# Nanobody substitutions against an SRPBCC domain-containing protein

The target is an SRPBCC domain-containing protein from Eubacteriales.

Target sequence: MAYAEKTVFIERQVTEVFQFVLDGENNKLWRPTVKDIKRMEDKPVGVGTVFIQGMNGPNGMRINADYEIIECDMDKKIVFKVLNGPSLPIGTFSFETQDKGTKVTFSMNEASVIDPARDHHLQKVVDALTGLKEYLESRE

Starting nanobody, numbered sequentially along the chain: QVQLQESGGGLVQAGGSLRLSCAVSGITISTAVMYWYRQAPGKQRELVAIITIDGRTKYADSAKGRFTISRDNTKNTVYLQMDNLKPEDTAVYYCNAAVGYVQYWGQGTQVTVSS

In silico complex, binder last:
């Protein structure tokens, strides 16, 4: 099983951070590998919401990384399941109010090892959380 | 070599039905997320339906209640049943298979709905 996690402290209120992350269309603002993303349905984001997400691949190729929200605990936790591929990675965002900001943990796990470099890849994914901190703290 | 071949398109009057098929070779569809997309002239390609590896289905708002995605793993084929068709459903319909991070596309089948 491949696994990685990252924790950052963001000097913003938990509801602001949570709602920004919950809206997956924001991923292109802070995750550098996201090429495009769109919510499949015009409903408010919640459990069952699917985002059609494309990532930048080699030579500009678009790689599907669609995902579904499978758990949504308001201001506390978001769990999503990547829909593409045999490994079907699970991502978890956890949010905790701490002092005057929010502690955010982003973790990824993958039940099977298909490529020996999977741990390194997942670590690069969760390391993007630093970009979320930088983006949110620099706006307004 | 992976190939996806759509069939079942054609001309149909509004209110009618069509069943699209996507015959897949070179991969086993039970290991893939299968999609139907469509593209009308002058418009961006849009997602219509998804069937996940574990068999769950998802639909775009424009398709809900009228279209049904399904698959037959023994025939390695994915279907799109389209009912109560409208002129705005006129488009080229594409089958897409996602295996891991790799995508495979069919060449598309034309659906034309006359009023």

Every structure and binding effect described here is a computer prediction, not a measurement.

## K58H

The first mutant replaces the binder's Lys58, in CDR2, with histidine. The starting design cannot be placed reliably on the target, so the lysine has no known partners.

The mutant outperforms the starting design in silico and becomes the baseline. His58 rests against target Met40 and Val50. A compact, largely uncharged ring probably suits this nonpolar patch better than a long, charged chain does.

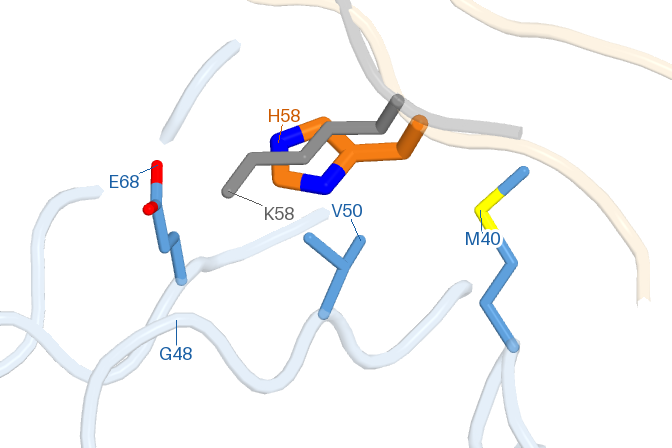
K58H near target Met40, Gly48, Val50 and Glu68, with the old side chain in gray, the new one in orange and target residues in blue. Throughout, dashed lines are the polar contacts of just the one model drawn; the text follows the consensus of the predictions, so the two can differ.

## H58S and G100W

Serine replaces the binder's His58, which lies on target Met40 and Val50. In CDR3, tryptophan replaces Gly100, which only grazes target Asn84, Gly85 and Pro86.

The calculation strongly disfavors the pair, and both are dropped. No dependable binding mode remains. Serine may be too small to cover the nonpolar patch, or tryptophan too bulky for its site; this mutant cannot separate the two.

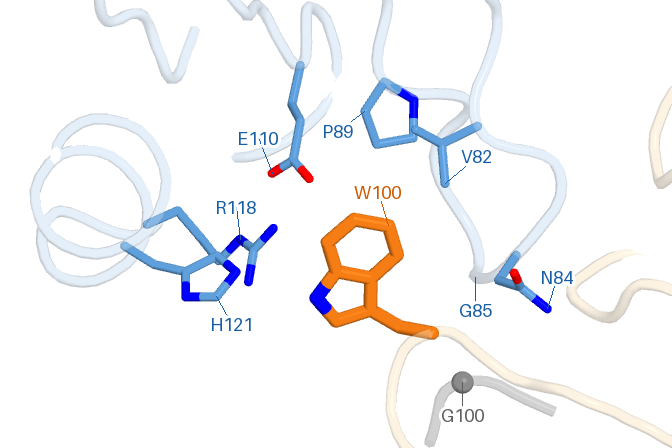
G100W with target Val82, Asn84, Gly85, Pro89, Glu110, Arg118 and His121.

## R56Y

The binder's Arg56, in CDR2, becomes tyrosine. The arginine forms a salt bridge with target Glu68, although it also sits near the positive charge of target Lys81.

The predicted effect is negative, so Arg56 stays. The mutant's placement is uncertain, but the likely cost is the salt bridge, which a neutral tyrosine cannot make. That pairing appears to be worth more than any relief from repulsion.

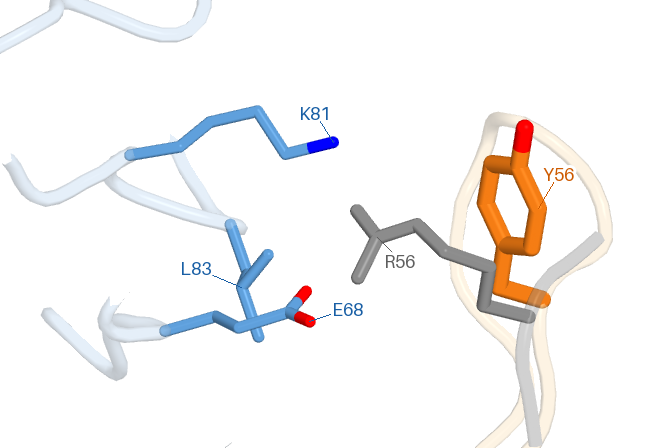
R56Y with target Glu68, Lys81 and Leu83.

## Y35M

Methionine replaces the binder's Tyr35, a CDR1 residue that hydrogen-bonds to target Asn64, Asp66 and Asn84.

This mutant is far inferior by the score and is discarded. The model no longer settles on a complex. Methionine lacks both the rigid ring and the hydroxyl, so it probably leaves this polar cluster without a suitable partner.

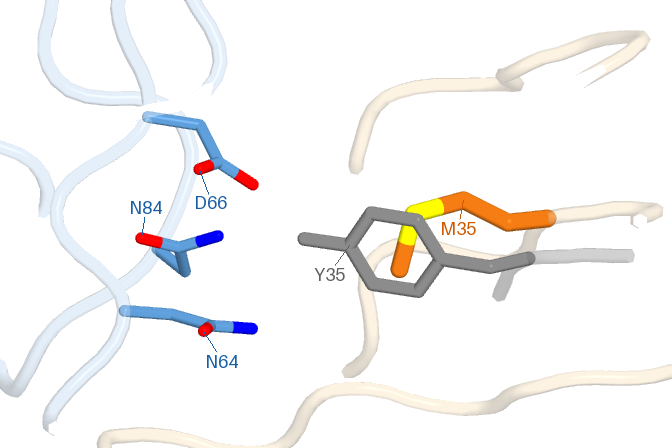
Y35M with target Asn64, Asp66 and Asn84.

## A98Q

In the binder's CDR3, Ala98 becomes glutamine. The alanine makes only faint contact with target Asn64 and Asn84.

The substitution is predicted to be helpful and joins the baseline. Gln98 lies against both asparagines and hydrogen-bonds to target Asn64, including its backbone. A longer side chain ending in an amide plausibly reaches polar groups that a methyl cannot. The gain comes even though binder Val33 loses its packing against target Leu83, and binder Gln103 its packing against target Asn64.

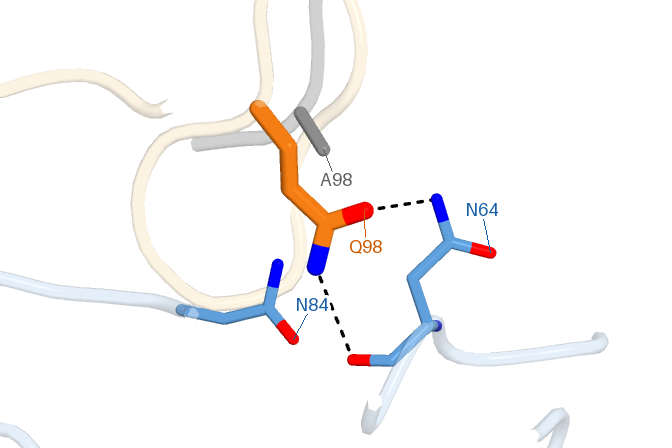
A98Q with target Asn64 and Asn84.

## Y59P

Proline replaces the binder's Tyr59, a CDR2 residue that just brushes target Met40 and Glu41.

The mutant underperforms the baseline in silico and is set aside. Pro59 keeps the same marginal contacts, while binder Lys64 stops leaning on target Glu41. Proline restricts the backbone and lacks an amide hydrogen, so it may distort this stretch of the nanobody.

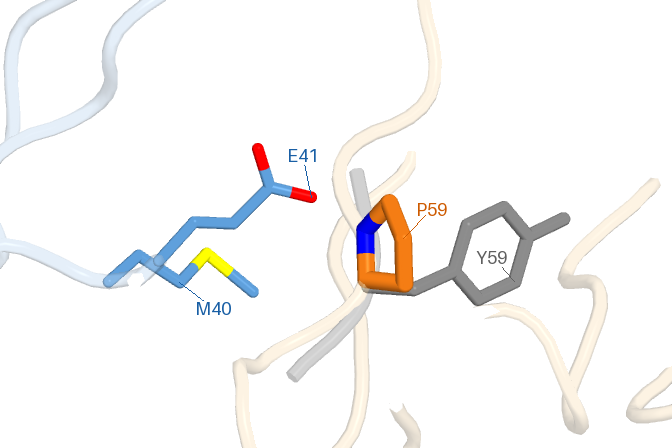
Y59P with target Met40 and Glu41.

## I29V and D54E

Two conservative substitutions arrive together. The binder's Ile29, in CDR1, has no consistent partner on the target and becomes valine. Its Asp54, in CDR2, forms a salt bridge with target Lys81 and becomes glutamate.

The pair is favored by the calculation, and both are carried forward. Val29 remains clear of the target, and Glu54 keeps the salt bridge. Binder Arg56 is no longer close to target Lys81, nor binder Asp61 to target Asp42, though binder Thr52 loses its packing against target Leu83. The longer acid may allow a better arrangement of charges, but neither substitution can be credited alone.

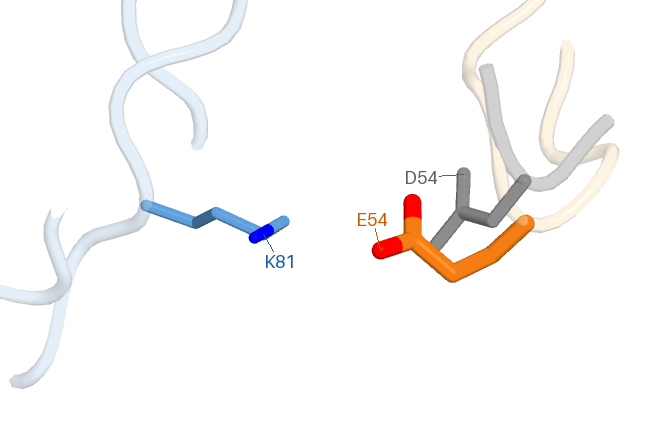
D54E with target Lys81.

## I53W

The binder's Ile53, in CDR2 and in glancing contact with target Leu88, becomes tryptophan.

The predicted effect is strongly negative, and isoleucine is retained. Trp53 does press against target Leu88, so the added contact does not explain the result. A large, rigid ring may be hard to accommodate here without straining the loop or the surrounding interface.

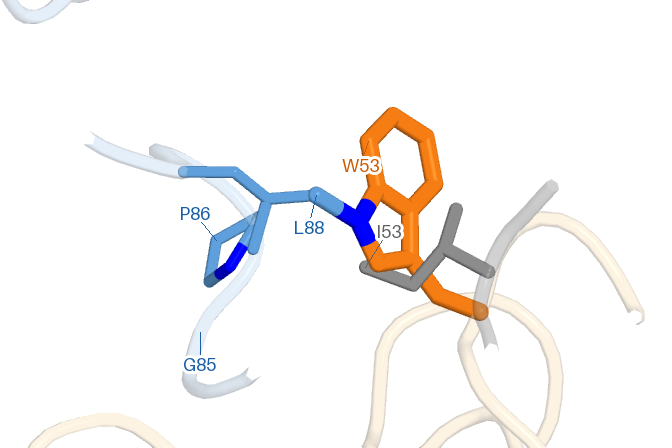
I53W with target Gly85, Pro86 and Leu88.

## V33W and Q98V

Tryptophan replaces the binder's Val33, in CDR1, which in the current baseline sits against target Leu83. Valine replaces Gln98, which contacts target Asn64 and Asn84 and hydrogen-bonds to the Asn64 backbone.

By the score the mutant is much inferior, and neither change is kept. Its position on the target cannot be modelled with confidence. Valine cannot supply the side-chain hydrogen bond, and tryptophan may crowd a site that a small residue already fills. Either or both could be responsible.

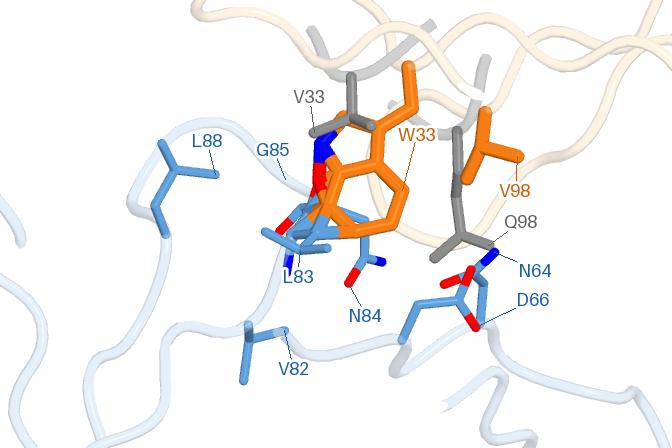
V33W and Q98V with target Asn64, Asp66, Val82, Leu83, Asn84, Gly85 and Leu88.

## Q98K

The binder's Gln98 now changes alone, to lysine. The glutamine lies along target Asn64 and Asn84, hydrogen-bonded to the backbone of the former.

This substitution is predicted to be very harmful, so Gln98 remains. Lys98 still touches both asparagines and gains a salt bridge with target Asp66, but it lacks the backbone hydrogen bond and approaches the positive target Arg62. Binder Asp61 also loses its hydrogen bond to the backbone of target Asp42. The site seems to prefer a neutral amide, even with a salt bridge available.

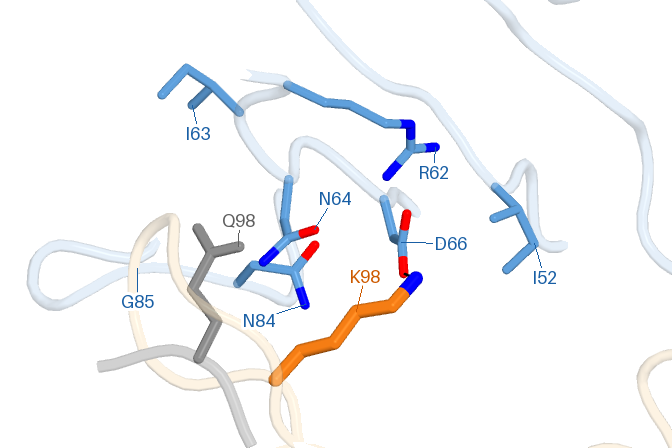
Q98K with target Ile52, Arg62, Ile63, Asn64, Asp66, Asn84 and Gly85.

## Y59R

Arginine takes the place of the binder's Tyr59, which only skims target Met40 and Glu41.

The calculation disfavors the mutant, leaving the baseline unchanged. Arg59 touches the same residues just as lightly and forms no salt bridge with target Glu41. Binder Asp61 comes up against target Asp42, a pairing of negative charges that could contribute, but the contacts offer no clear explanation.

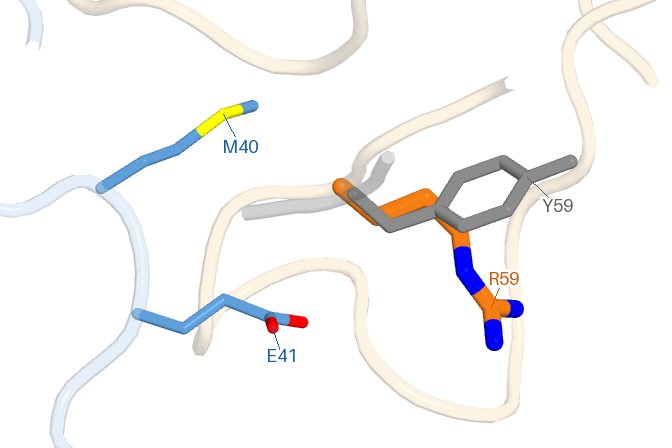
Y59R with target Met40 and Glu41.

## Y59G

Glycine removes the side chain of the binder's Tyr59, whose contact with target Met40 and Glu41 is marginal.

The change is predicted to be harmless but no improvement, and it is not adopted. Gly59 still grazes both residues. Binder Lys64 loses its salt bridge with target Glu41, while binder Thr52 and Tyr101 gain contact with target Leu83 and Pro58, respectively. The ring at position 59 appears dispensable, which suggests that proline and arginine bring problems of their own.

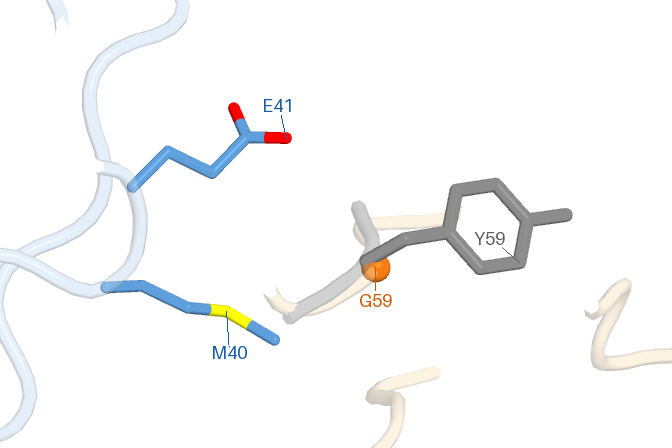
Y59G with target Met40 and Glu41.

## G100Y

The binder's Gly100, in faint contact with target Gly85 and Pro86, becomes tyrosine.

Mutant and baseline perform about equally in silico, so glycine stays. Tyr100 lies against target Pro86, a common pairing for an aromatic ring, yet brings no net benefit. This tolerance hints that H58S contributed to the earlier loss alongside G100W, although tryptophan is larger than tyrosine and was not tested alone.

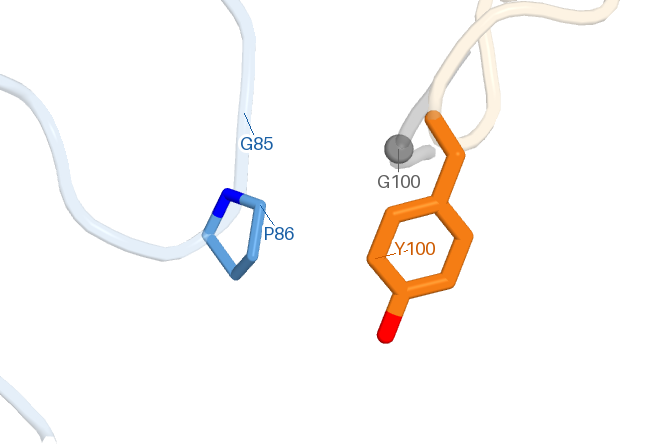
G100Y with target Gly85 and Pro86.

## Y35N and Y101A

Asparagine replaces the binder's Tyr35, here hydrogen-bonded to target Asp66 and Asn84. Alanine replaces Tyr101, in CDR3, which rests on target Ile63 and Pro86.

The mutant underperforms by a wide margin in silico, and both tyrosines are kept. Neither new residue holds a lasting contact with the target, and binder Gln98 trades its bond to the backbone of target Asn64 for one to the side chain. Asparagine is polar but probably too short, while alanine gives up a broad nonpolar surface. Their separate costs are unknown.

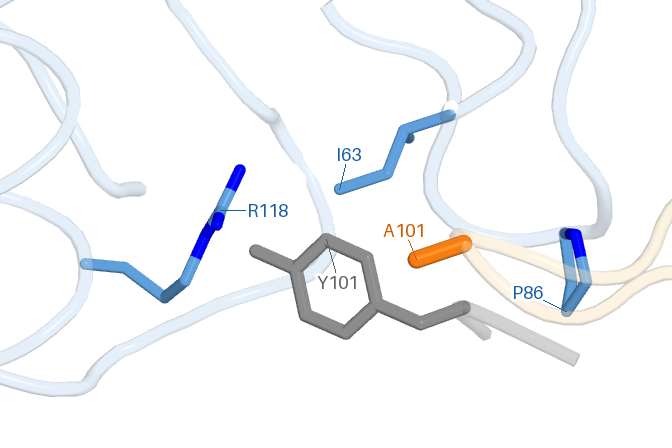
Y101A with target Ile63, Pro86 and Arg118.

## Q98S

Serine replaces the binder's Gln98, which touches target Asn64 and Asn84 and bonds to the Asn64 backbone.

The mutant is inferior by the score and is not carried forward. Ser98 hydrogen-bonds to target Asn84 but loses the backbone bond and the packing. Together with the alanine and lysine results, this suggests that the position needs both reach and a neutral polar tip.

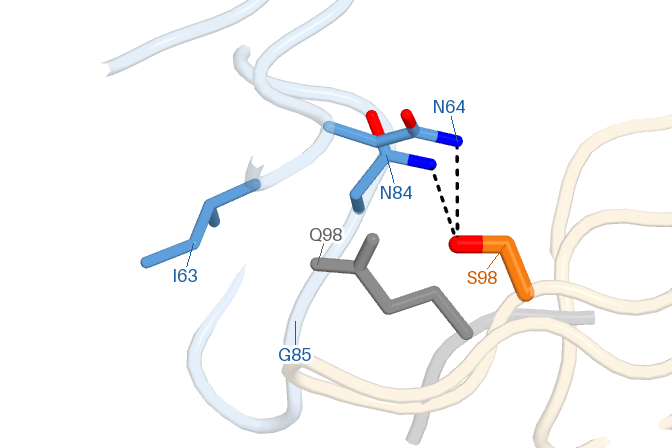
Q98S with target Ile63, Asn64, Asn84 and Gly85.

## T57A

The binder's Thr57, a CDR2 residue with no persistent target contact, becomes alanine.

The predicted effect is positive, and this mutant becomes the baseline. Ala57 does not engage the target either. Instead, binder Val33 gains contact with target Asn84, and binder Tyr35 hydrogen-bonds to target Asn64 and sits against target Asp66. The benefit is presumably indirect, perhaps a small shift in how the loops are seated.

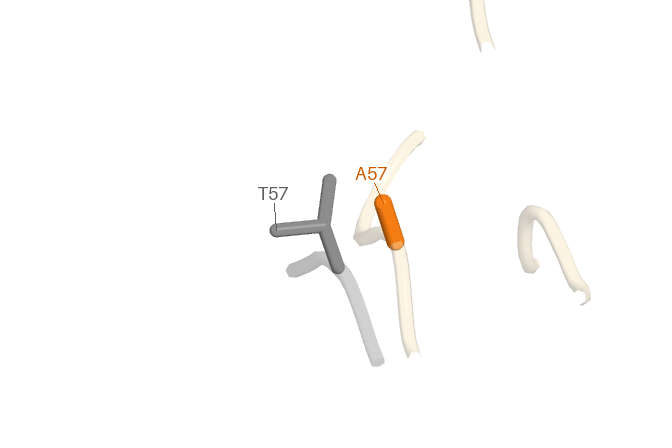
T57A, with no target residue near enough to be drawn.

## I53Y

Tyrosine replaces the binder's Ile53, which now lightly touches target Leu83, Gly85 and Leu88.

The calculation heavily disfavors the substitution, so Ile53 stays. Tyr53 leans on target Leu88, while binder Val33 loses its contact with target Asn84. As with tryptophan, closer contact with the leucine accompanies a much poorer prediction, suggesting that aromatic bulk here disturbs the fit nearby.

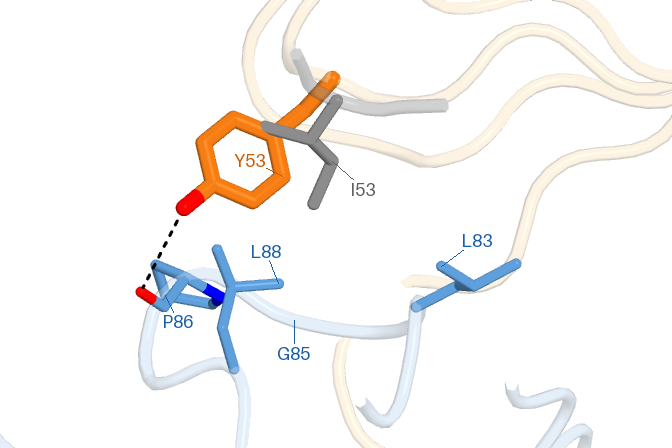
I53Y with target Leu83, Gly85, Pro86 and Leu88.

## Y35F and R56S

Phenylalanine replaces the binder's Tyr35, which hydrogen-bonds to target Asn64, Asp66 and Asn84. Serine replaces Arg56, the salt-bridge partner of target Glu68.

The combination is predicted to be severely harmful and is discarded. No reliable complex emerges. Phenylalanine keeps the ring but lacks the hydroxyl, and serine lacks the charge. Both losses plausibly matter, but with Arg56 also changed, the hydroxyl's own contribution is not isolated.

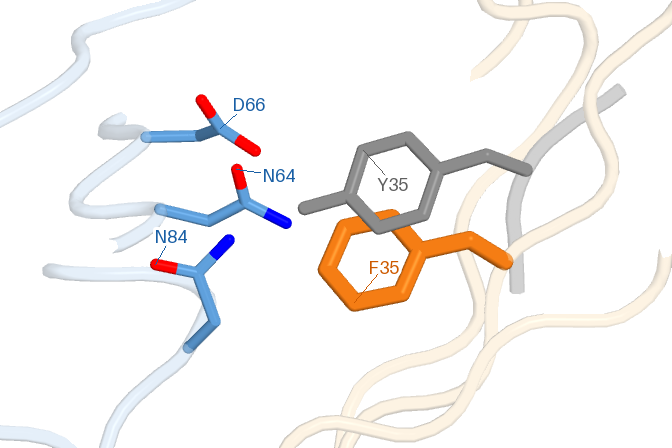
Y35F with target Asn64, Asp66 and Asn84.

## What the predictions favor against this target

The best design carries I29V, D54E, K58H, T57A and A98Q. It far outperforms the starting nanobody in silico, and its interface is modelled with confidence.

Final sequence: QVQLQESGGGLVQAGGSLRLSCAVSGITVSTAVMYWYRQAPGKQRELVAIITIEGRAHYADSAKGRFTISRDNTKNTVYLQMDNLKPEDTAVYYCNAQVGYVQYWGQGTQVTVSS

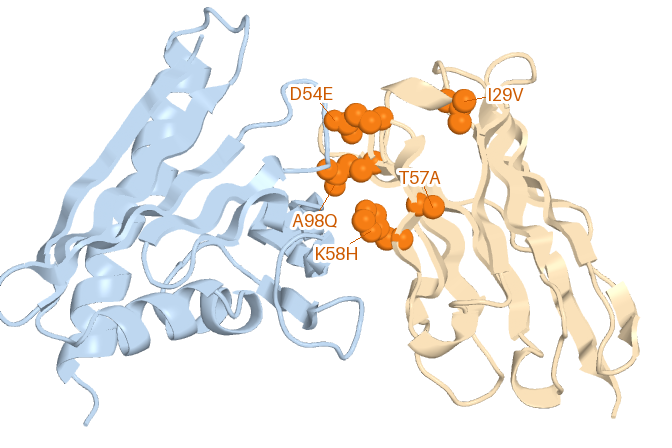
The final complex, with the target in pale blue, the binder in pale orange and side chains that differ from the start as orange spheres.

At the target's polar cluster of Asn64, Asp66 and Asn84, the predictions favor neutral hydrogen-bonding side chains with enough reach. Binder Tyr35 bonds to these residues, Gln98 bonds to the Asn64 backbone, and Gln103 also bonds to Asn64. Every mutant lacking Tyr35 fares much worse, and glutamine is preferred to alanine, serine or lysine at position 98.

Nonpolar contacts surround this cluster. Binder His58, preferred to lysine, covers target Met40 and Val50, with binder Leu47 and Ile50 also meeting Met40. Binder Val33 and Thr52 lie against target Leu83, and binder Tyr101 against target Pro58 and Ile63, though these contacts are not tested individually.

Charges are best kept complementary: arginine at binder position 56 for target Glu68, and an acid at position 54 for target Lys81. In the framework, binder Lys64 pairs with target Glu41, and binder Asp61 bonds to the backbone of target Asp42 despite the nearby negative charges.

The predictions argue against large aromatics at binder position 53, proline or arginine at 59, and lysine at 98, while tyrosine at 100 gains nothing. They favor alanine over threonine at 57, away from the target, and they do not reward an added contact that comes at the expense of the hydrogen bonds around target Asn64.